# Antibody Fv substitutions against phenol hydroxylase

The target was phenol hydroxylase from Gammaproteobacteria.

Target sequence: MGQRQTHDCYVHVTNRRADGFVEFDFSFGDADLYIEMILPEAAFEEFCTHNDAARISPEQAARWEAERQKWREGGL

Starting Fv, numbered sequentially along each chain: VH: EVQLVESGGGLVQPGGSLRLSCAASGFGKEFFILHWVRQAPGKGLEWVAYIFEQLDMKDYADSVKGRFTISADTSKNTAYLQMNSLRAEDTAVYYCARGKAKRRSRLTLRFDYWGQGTLVTVSS VL: DIQMTQSPSSLSASVGDRVTITCRASQDISLLRAWYQQKPGKAPKLLIYSRYKLHSGVPSRFSGSGSGTDFTLTISSLQPEDFATYYCQQNFFFKSTFGQGTKVEIK

The two are predicted to dock like this:
């Protein structure tokens, strides 16, 4: 059974700031690792293009938000 | 056991070259992200470069761009810093450093782990 | 690169004193901030991450705070082992920037 994913990388935008910066989470497909990142809009688009990054599904977004809550309340 | 070990430091003349190595052990296999940070004698910390091997991403501090090249060999869990056109101001202890990474966890861009450092002396 | 200005560059204090060190970033572009302690001849050691979370094994007298471009490290009651140099860190993408350091010395 082959994988159904079309990308190895995913992003989830968490905020588009008025000053032109994009805050987002970045992840490798099945690894379930994510990094909180921030880039200017143009650089964010370039980052997503060069890494063939897809937007995450609503289900994935919910999982990432739950993990973010754990980090905010006591972390690792 | 998690460990970062630098090697390759030494004495070199201005304009010379040196290659530093950072051997990483005890880390998971999900990705290879590693940073070099240097500290000149009596001075503060200066970030030098990073590599994220799986995404073919790397970048450098402005002070070393064009002269330093970071690379990695993930089969050996080792990062390298090729330093060319060395100057007196490159004299420093060079540390490698990285953050934690676990499955189902947030990777932070902080340095949980540091090597012992390797001294590079550039003198005329 | 992002400018990080750390103040003061040095301070003298006595055991039991409350010490506050401040960093100012040239832009508010980091979601994560960290503080490191370094003693002579040793590699730096992580103290605070994600603005205010203590790293494992770090005493509760250390705390972090701040928002926007300004953030602080506070030691509520200085102990003999706290005399060291402290560095703040902020990231833009994967690029890191350190403050220039604050040396905390015995008065």
């Amino acid at each position: 059974m082959g994988q159904r994913q079309t990308h190895d990388c995913y992003v989830h935008v968490t905020n588009r700031r008025a000053d032109g910066f994009v805050e987002f989470d970045f992840s490798f497909g099945d690894a379930d690792l994510y990094i909180e990142m921030i880039l200017p809009e143009a650089a964010f688009e370039e980052f997503c293009t060069h890494n063939d990054a897809a937007r995450i599904s609503p289900e994935q977004a919910a999982r990432w938000e739950a993990e973010r809550q754990k980090w905010r309340e006591g972390g690792l | 056991e998690v460990q970062l070990v630098e090697s390759g430091g030494g004495l070199v003349q201005p304009g010379g070259s040196l290659r530093l190595s950072c051997a990483a052990s005890g880390f998971g296999k999900e990705f290879f992200i590693l940073h070099w940070v240097r500290q000149a004698p009596g001075k503060g910390l200066e970030w030098v470069a990073y590599i994220f091997e799986q995404l073919d991403m790397k970048d450098y501090a402005d002070s070393v761009k064009g002269r330093f090249t970071i690379s990695a060999d993930t089969s050996k869990n080792t990062a390298y810093l090729q330093m060319n056109s060395l100057r007196a101001e490159d004299t420093a202890v060079y540390y490698c450093a990285r953050g934690k990474a676990k499955r189902r966890s947030r990777l932070t861009l902080r340095f949980d782990y540091w090597g012992q450092g390797t001294l590079v002396t550039v003198s005329s | 690169d992002i400018q990080m200005t750390q103040s003061p560059s040095s301070l003298s204090a006595s055991v039991g004193d409350r010490v506050t060190i401040t960093c100012r970033a040239s832009q508010d572009i980091s979601l994560l901030r960290a503080w490191y302690q370094q003693k002579p001849g040793k590699a730096p050691k992580l103290l605070i991450y994600s603005r205010y979370k203590l790293h494992s094994g770090v005493p509760s007298r250390f705390s972090g705070s701040g928002s926007g471009t300004d953030f602080t490290l506070t030691i509520s009651s200085l102990q003999p082992e706290d005399f060291a140099t402290y560095y703040c860190q902020q990231n833009f993408f994967f690029k890191s920037t350190f403050g220039q350091g604050t040396k905390v010395e015995i008065k």

All structures were predicted, and every outcome came from comparing modelled interfaces rather than from measurement.

## Mutant 1

Heavy Ser105 to Gly (CDR-H3) with light Leu31 to Asn (CDR-L1) was predicted to be helpful, and this mutant became the parent. In a shifted pose, Gly105 kept the backbone hydrogen bond to target Tyr34 and added one to target Asp32, perhaps through greater flexibility. Asn31 traded packing on target Glu23 and Glu36 for a hydrogen bond to the latter's backbone.

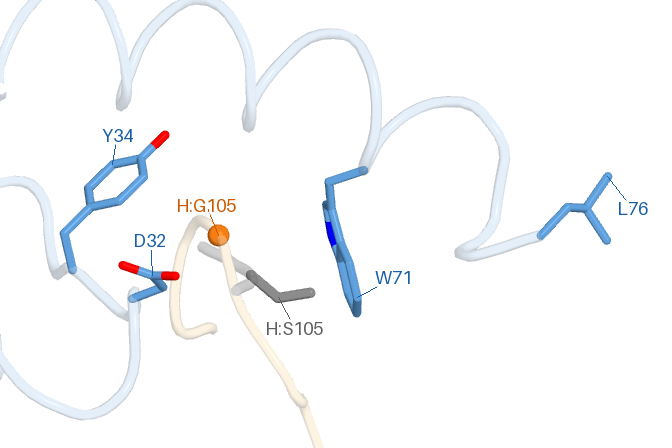
Heavy Ser105 to Gly near target Asp32 and Tyr34, with the old side chain gray, the new orange and the target blue. Each close-up shows one of several predicted models, with close polar atoms joined by dashes; the text follows the consensus of the predictions, so the two can differ.

## Mutant 2

With heavy Arg104 to Met, heavy Arg106 to Trp and light Asp28 to Glu, predicted binding was reduced. No reliable pose emerged. The parent's Arg104 lay against target Asp32 and its Arg106 paired with target Glu36, so removing positive charge beside these acids may have hurt.

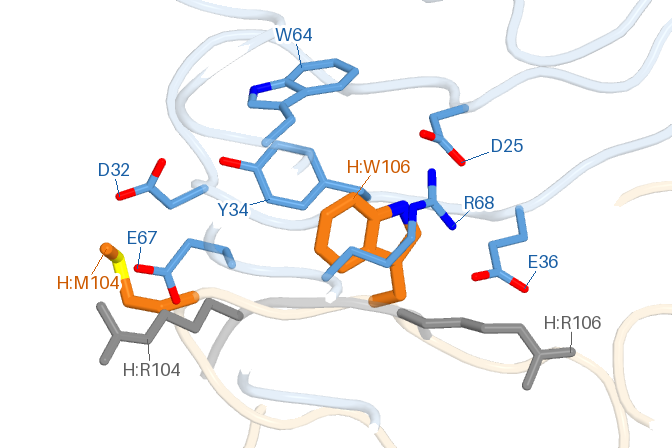
Heavy Arg104 to Met and Arg106 to Trp near target Asp32, Tyr34 and Glu36.

## Mutant 3

Heavy Leu109 to Asp, light Arg51 to Gly and light Phe93 to Arg were together predicted to be harmful. The Fv could not be placed confidently. Leu109 and Phe93 had both touched target Ile35, a hydrophobic site where charges would probably be costly to bury.

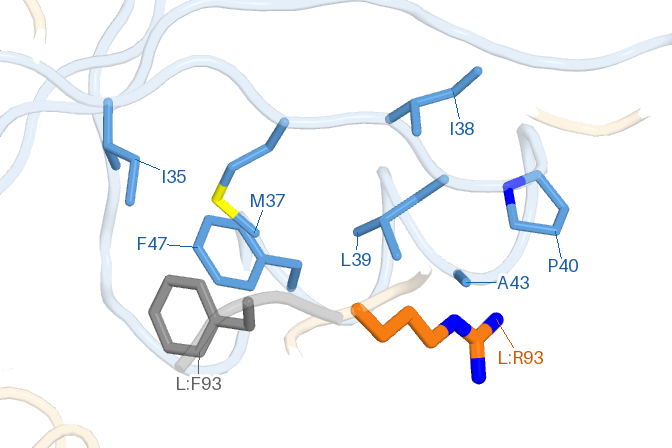
Light Phe93 to Arg near target Ile35, Met37 and Phe47.

## Mutant 4

Heavy Gly105 to Ser plus heavy Arg106 to Val reduced predicted binding and left the pose uncertain. Valine could not reproduce the arginine's salt bridge to target Glu36, although the return to serine may also have contributed.

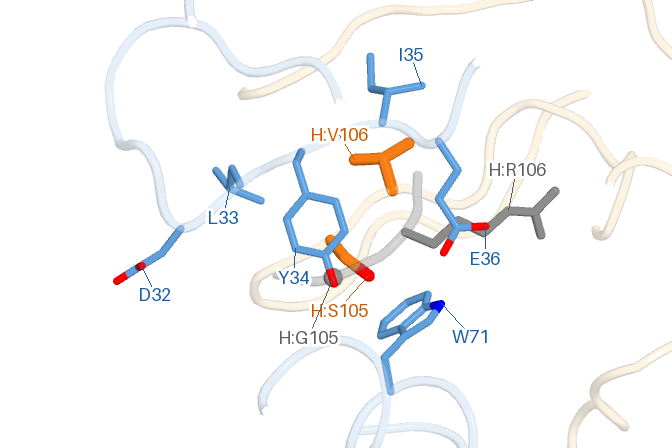
Heavy Gly105 to Ser and Arg106 to Val near target Asp32, Tyr34 and Glu36.

## Mutant 5

After light Leu32 to Tyr and light Arg51 to Asn, predicted binding was essentially unchanged, and the parent was kept. Tyr32 made a new hydrogen bond to target Glu23, while position 51 still had no steady contact. The shifted pose lost some CDR-L3 packing on target Met37 and Leu39, possibly cancelling the gain.

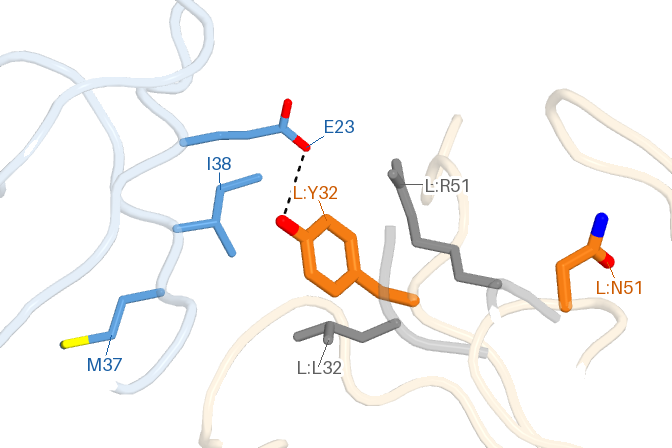
Light Leu32 to Tyr and Arg51 to Asn with target Glu23, the parent overlaid on the new pose.

## Mutant 6

Combining heavy Gly105 to Arg, light Phe93 to Leu and light Phe94 to Tyr was predicted to be very harmful. The phenylalanines had covered target Phe26, Phe28, Ile35 and Met37. Without a dependable pose, the loss could not be traced to any one substitution.

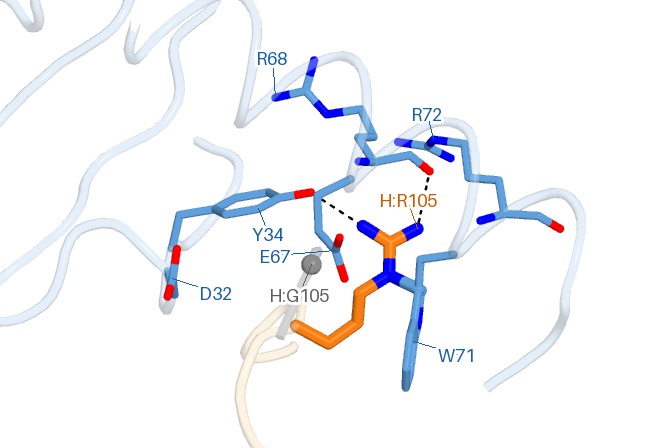
Heavy Gly105 to Arg near target Asp32, Tyr34 and Arg72.

## Mutant 7

Heavy Glu30 to Ser, light Asn31 to Lys and light Leu32 to Gln improved predicted binding and were carried forward. Lys31 replaced a hydrogen bond to the target backbone with a salt bridge to target Glu23 and packing on target Glu36 and Ile38. A long, positive side chain plausibly suited this acidic patch. Ser30 had no steady contact, and Gln32 only grazed target Glu36.

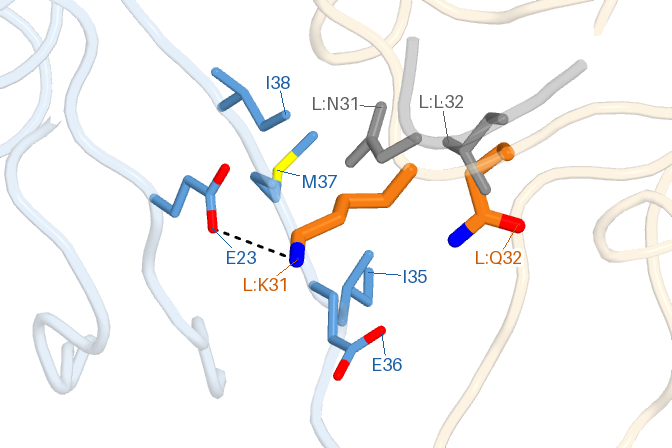
Light Asn31 to Lys and Leu32 to Gln near target Glu23, Glu36 and Ile38.

## Mutant 8

Heavy Gln54 to Asn with light Ile29 to Leu was predicted to be harmless, but was not adopted. As the pose moved, light position 29 exchanged packing on target Phe21 for a backbone hydrogen bond to target Ile38. Gains and losses elsewhere seemed to balance.

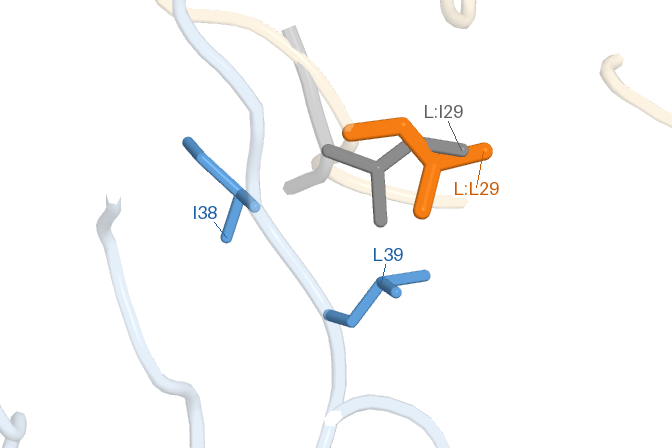
Light Ile29 to Leu near target Ile38 and Leu39, the parent overlaid on the new pose.

## Mutant 9

Heavy Phe52 to Arg and light Phe93 to Trp sharply reduced predicted binding, leaving no trustworthy pose. Phe52 had rested on target Phe28, and Phe93 on target Met37, Leu39 and Phe47. Added charge at the first site or bulk at the second could have disrupted this packing.

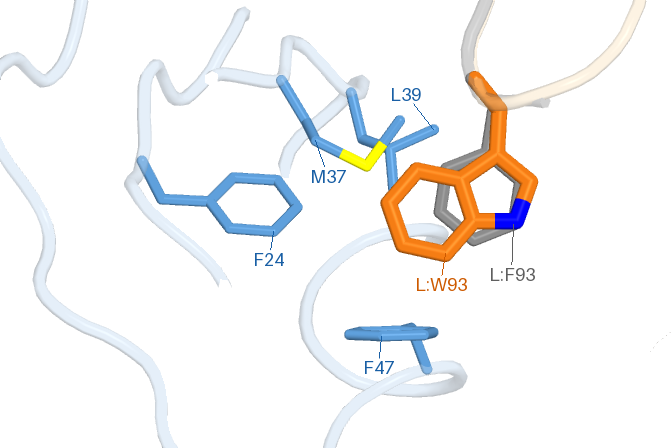
Light Phe93 to Trp near target Met37, Leu39 and Phe47, overlaid on the parent's pose.

## Mutant 10

For heavy Gly105 to Pro with light Phe94 to Arg, predicted binding was greatly reduced. The pose was unresolved. Proline lacks an amide hydrogen and may have upset backbone pairing with target Asp32 and Tyr34, while arginine replaced a ring that had contacted target Ile35 and Met37.

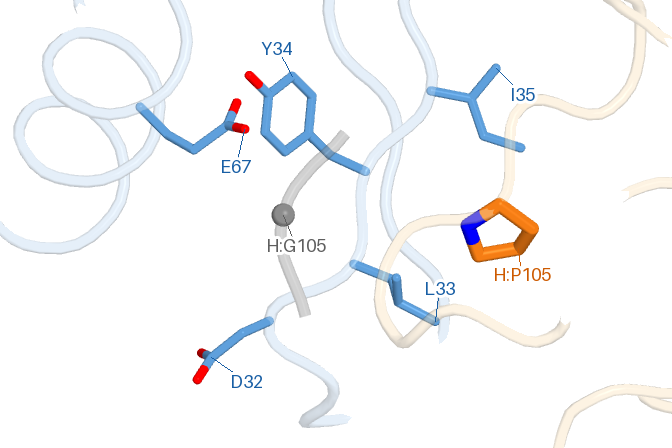
Heavy Gly105 to Pro near target Asp32 and Tyr34, overlaid on the parent's pose.

## Mutant 11

Heavy Leu107 to Ile, heavy Leu109 to Arg and light Asp28 to Ala were predicted to be harmful as a set. All kept their contacts, and both heavy residues added more. The cost may have lain elsewhere, since the pose shifted and other residues lost packing on target Ile38, Pro40 and Phe47.

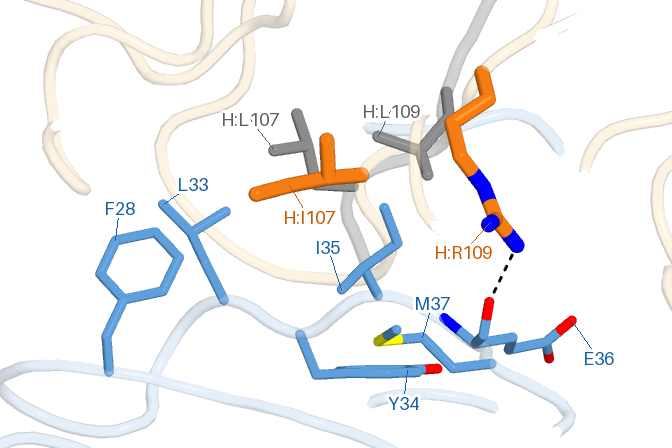
Heavy Leu107 to Ile and Leu109 to Arg near target Leu33, Ile35 and Glu36.

## Mutant 12

Pairing light Lys31 to Asn with light Phe93 to Gly greatly reduced predicted binding. It removed both the charge that paired with target Glu23 and the ring that met target Met37, Leu39 and Phe47. No reliable pose was available to explain the loss further.

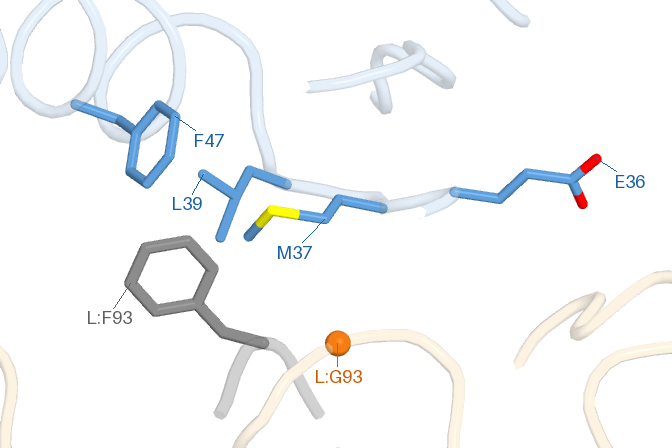
Light Phe93 to Gly near target Met37, Leu39 and Phe47.

## Mutant 13

Light Ile29 to Leu with light Phe93 to Gly was predicted to be helpful, giving a new parent. Leu29 kept the contact with target Phe21. Gly93 only brushed the target, but light Phe94 now reached target Phe47, perhaps using the vacated space. The contrast with mutant 12 suggested that this glycine's effect depended on light residues 29 and 31.

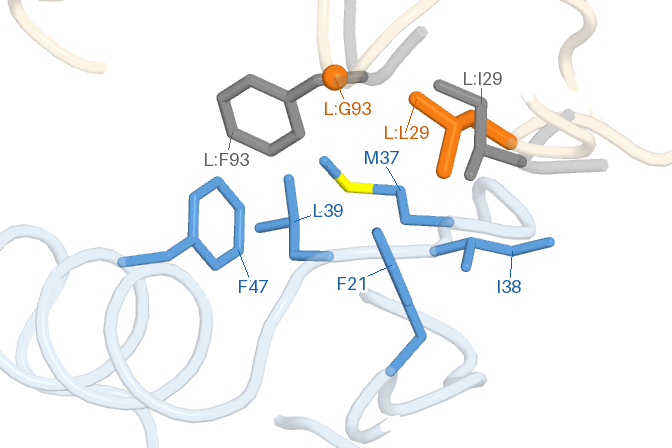
Light Ile29 to Leu and Phe93 to Gly near target Phe21, Met37 and Phe47.

## Mutant 14

With heavy Phe31 to Ile and heavy Gly105 to Met, predicted binding was improved, and both were retained. Ile31 still touched target Leu33, though no longer target Phe28. Met105 kept the backbone bond to target Tyr34, lost that to target Asp32 and packed against target Arg72. Heavy Ile33, His35 and Lys100 newly engaged the target's terminal Gly75 and Leu76, which may have outweighed losing the salt bridge from heavy Arg106 to target Glu36.

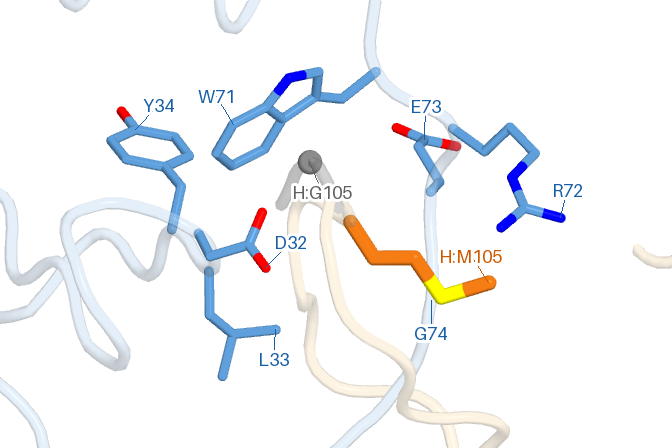
Heavy Gly105 to Met near target Tyr34 and Arg72.

## Mutant 15

Heavy Met57 to Tyr and light Asn91 to Phe were predicted to be very harmful. Tyr57 kept contact with target Phe47 but traded target His50 for a hydrogen bond to target Asn51. Asn91 had grazed target Leu76, whereas Phe91 made no steady contact. In the shifted pose, heavy Ile33 and His35 also released that leucine, a possible cause.

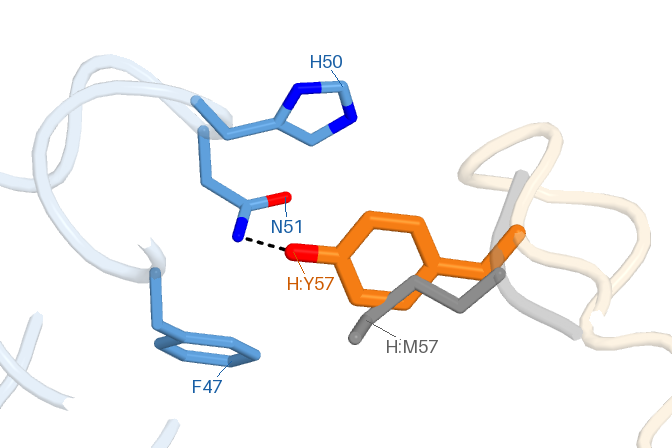
Heavy Met57 to Tyr near target Phe47, His50 and Asn51.

## Mutant 16

Light Phe92 to Met plus light Phe94 to Pro strongly reduced predicted binding. Met92 held target Pro40 but lost target Leu39. Phe94 had spanned target Ile35, Met37, Phe47 and Leu76, whereas proline scarcely reached Met37, probably leaving this hydrophobic patch poorly covered.

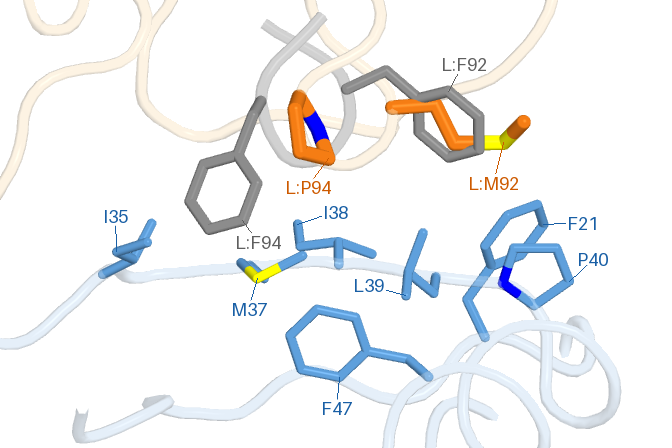
Light Phe92 to Met and Phe94 to Pro near target Met37, Leu39 and Pro40.

## Mutant 17

After heavy Leu107 to Phe and light Gly93 to Tyr, predicted binding was much reduced. Local contacts did not explain this, as the rings added packing on target Tyr34 and Leu39, respectively. Their bulk may have acted indirectly: heavy His35 lost its bond to target Leu76, and heavy Phe52 left target Phe28.

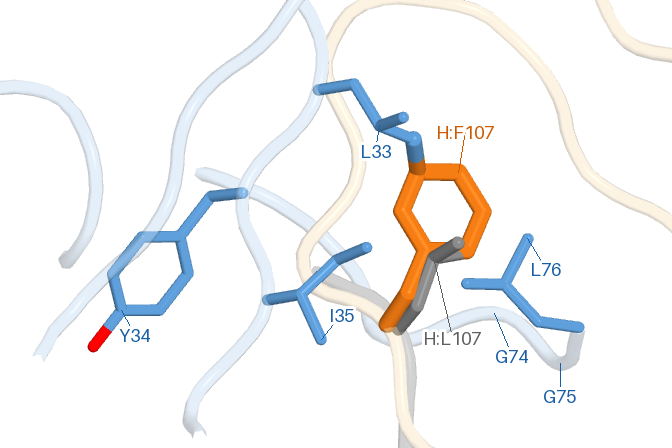
Heavy Leu107 to Phe near target Leu33, Tyr34, Ile35 and Leu76.

## Mutant 18

Heavy Leu55 to Gln with heavy Leu107 to Val was predicted to be very harmful. Val107 kept most of leucine's contacts, apart from target Gly74. Gln55 stayed on target Phe28 but lost target Phe26 and His50, suggesting that a polar amide suited this aromatic surface poorly.

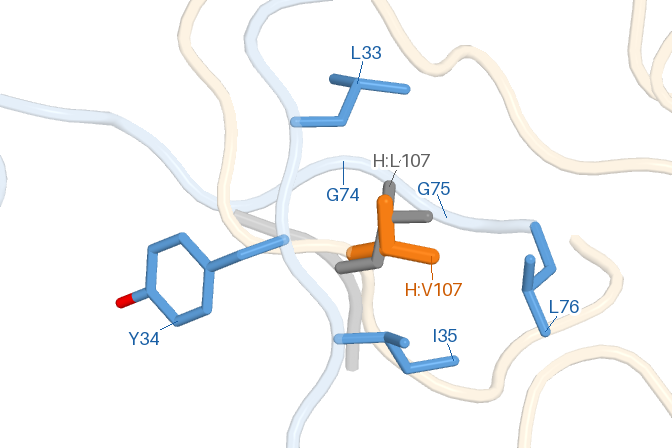
Heavy Leu107 to Val near target Leu33, Ile35 and Gly74.

## The final design and what the target favored

Mutant 14 was the best design. Its predicted binding was greatly improved over the start, and its interface was modelled with moderate confidence. It carried heavy Glu30 to Ser, Phe31 to Ile and Ser105 to Met, with light Ile29 to Leu, Leu31 to Lys, Leu32 to Gln and Phe93 to Gly.

Final Fv: VH: EVQLVESGGGLVQPGGSLRLSCAASGFGKSIFILHWVRQAPGKGLEWVAYIFEQLDMKDYADSVKGRFTISADTSKNTAYLQMNSLRAEDTAVYYCARGKAKRRMRLTLRFDYWGQGTLVTVSS VL: DIQMTQSPSSLSASVGDRVTITCRASQDLSKQRAWYQQKPGKAPKLLIYSRYKLHSGVPSRFSGSGSGTDFTLTISSLQPEDFATYYCQQNFGFKSTFGQGTKVEIK

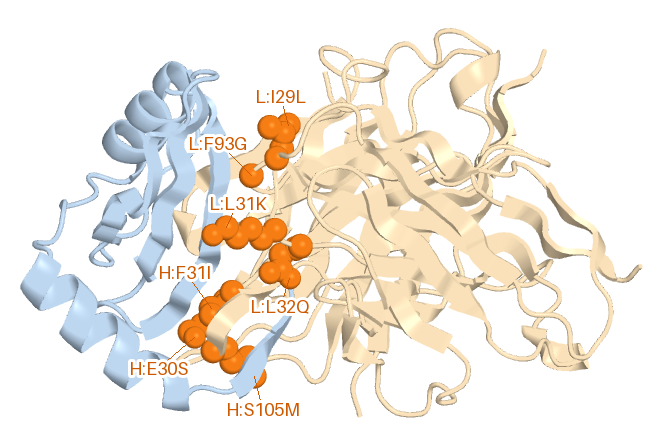
The final complex, with the target pale blue, the Fv pale orange and side chains differing from the start as orange spheres.

Because substitutions always came in groups, preferences at single positions remained inferences. The predictions favored a CDR-H3 whose backbone paired with target Asp32 and Tyr34 and with the target's tail, from Arg72 to Leu76. That loop fared best with arginines at heavy 103, 104 and 106, near acidic and aromatic target residues, a flexible methionine at heavy 105, and leucine at heavy 107 against target Leu33 and Ile35.

Around it, they favored hydrophobic side chains: heavy Phe52 and Leu55 on target Phe28, heavy Met57 on target Phe47, light Phe92 on target Leu39 and Pro40, and light Phe94 across target Ile35, Met37, Phe47 and Leu76. Glycine suited light 93 alongside light Leu29 and Lys31, although the lysine had no steady contact in the final model.

The predictions disfavored combinations that put charged or polar residues on these hydrophobic patches, placed proline at heavy 105 or light 94, or replaced heavy Arg106 or Leu107. Extra local contacts were not enough when packing elsewhere or the hold on the target's tail was lost.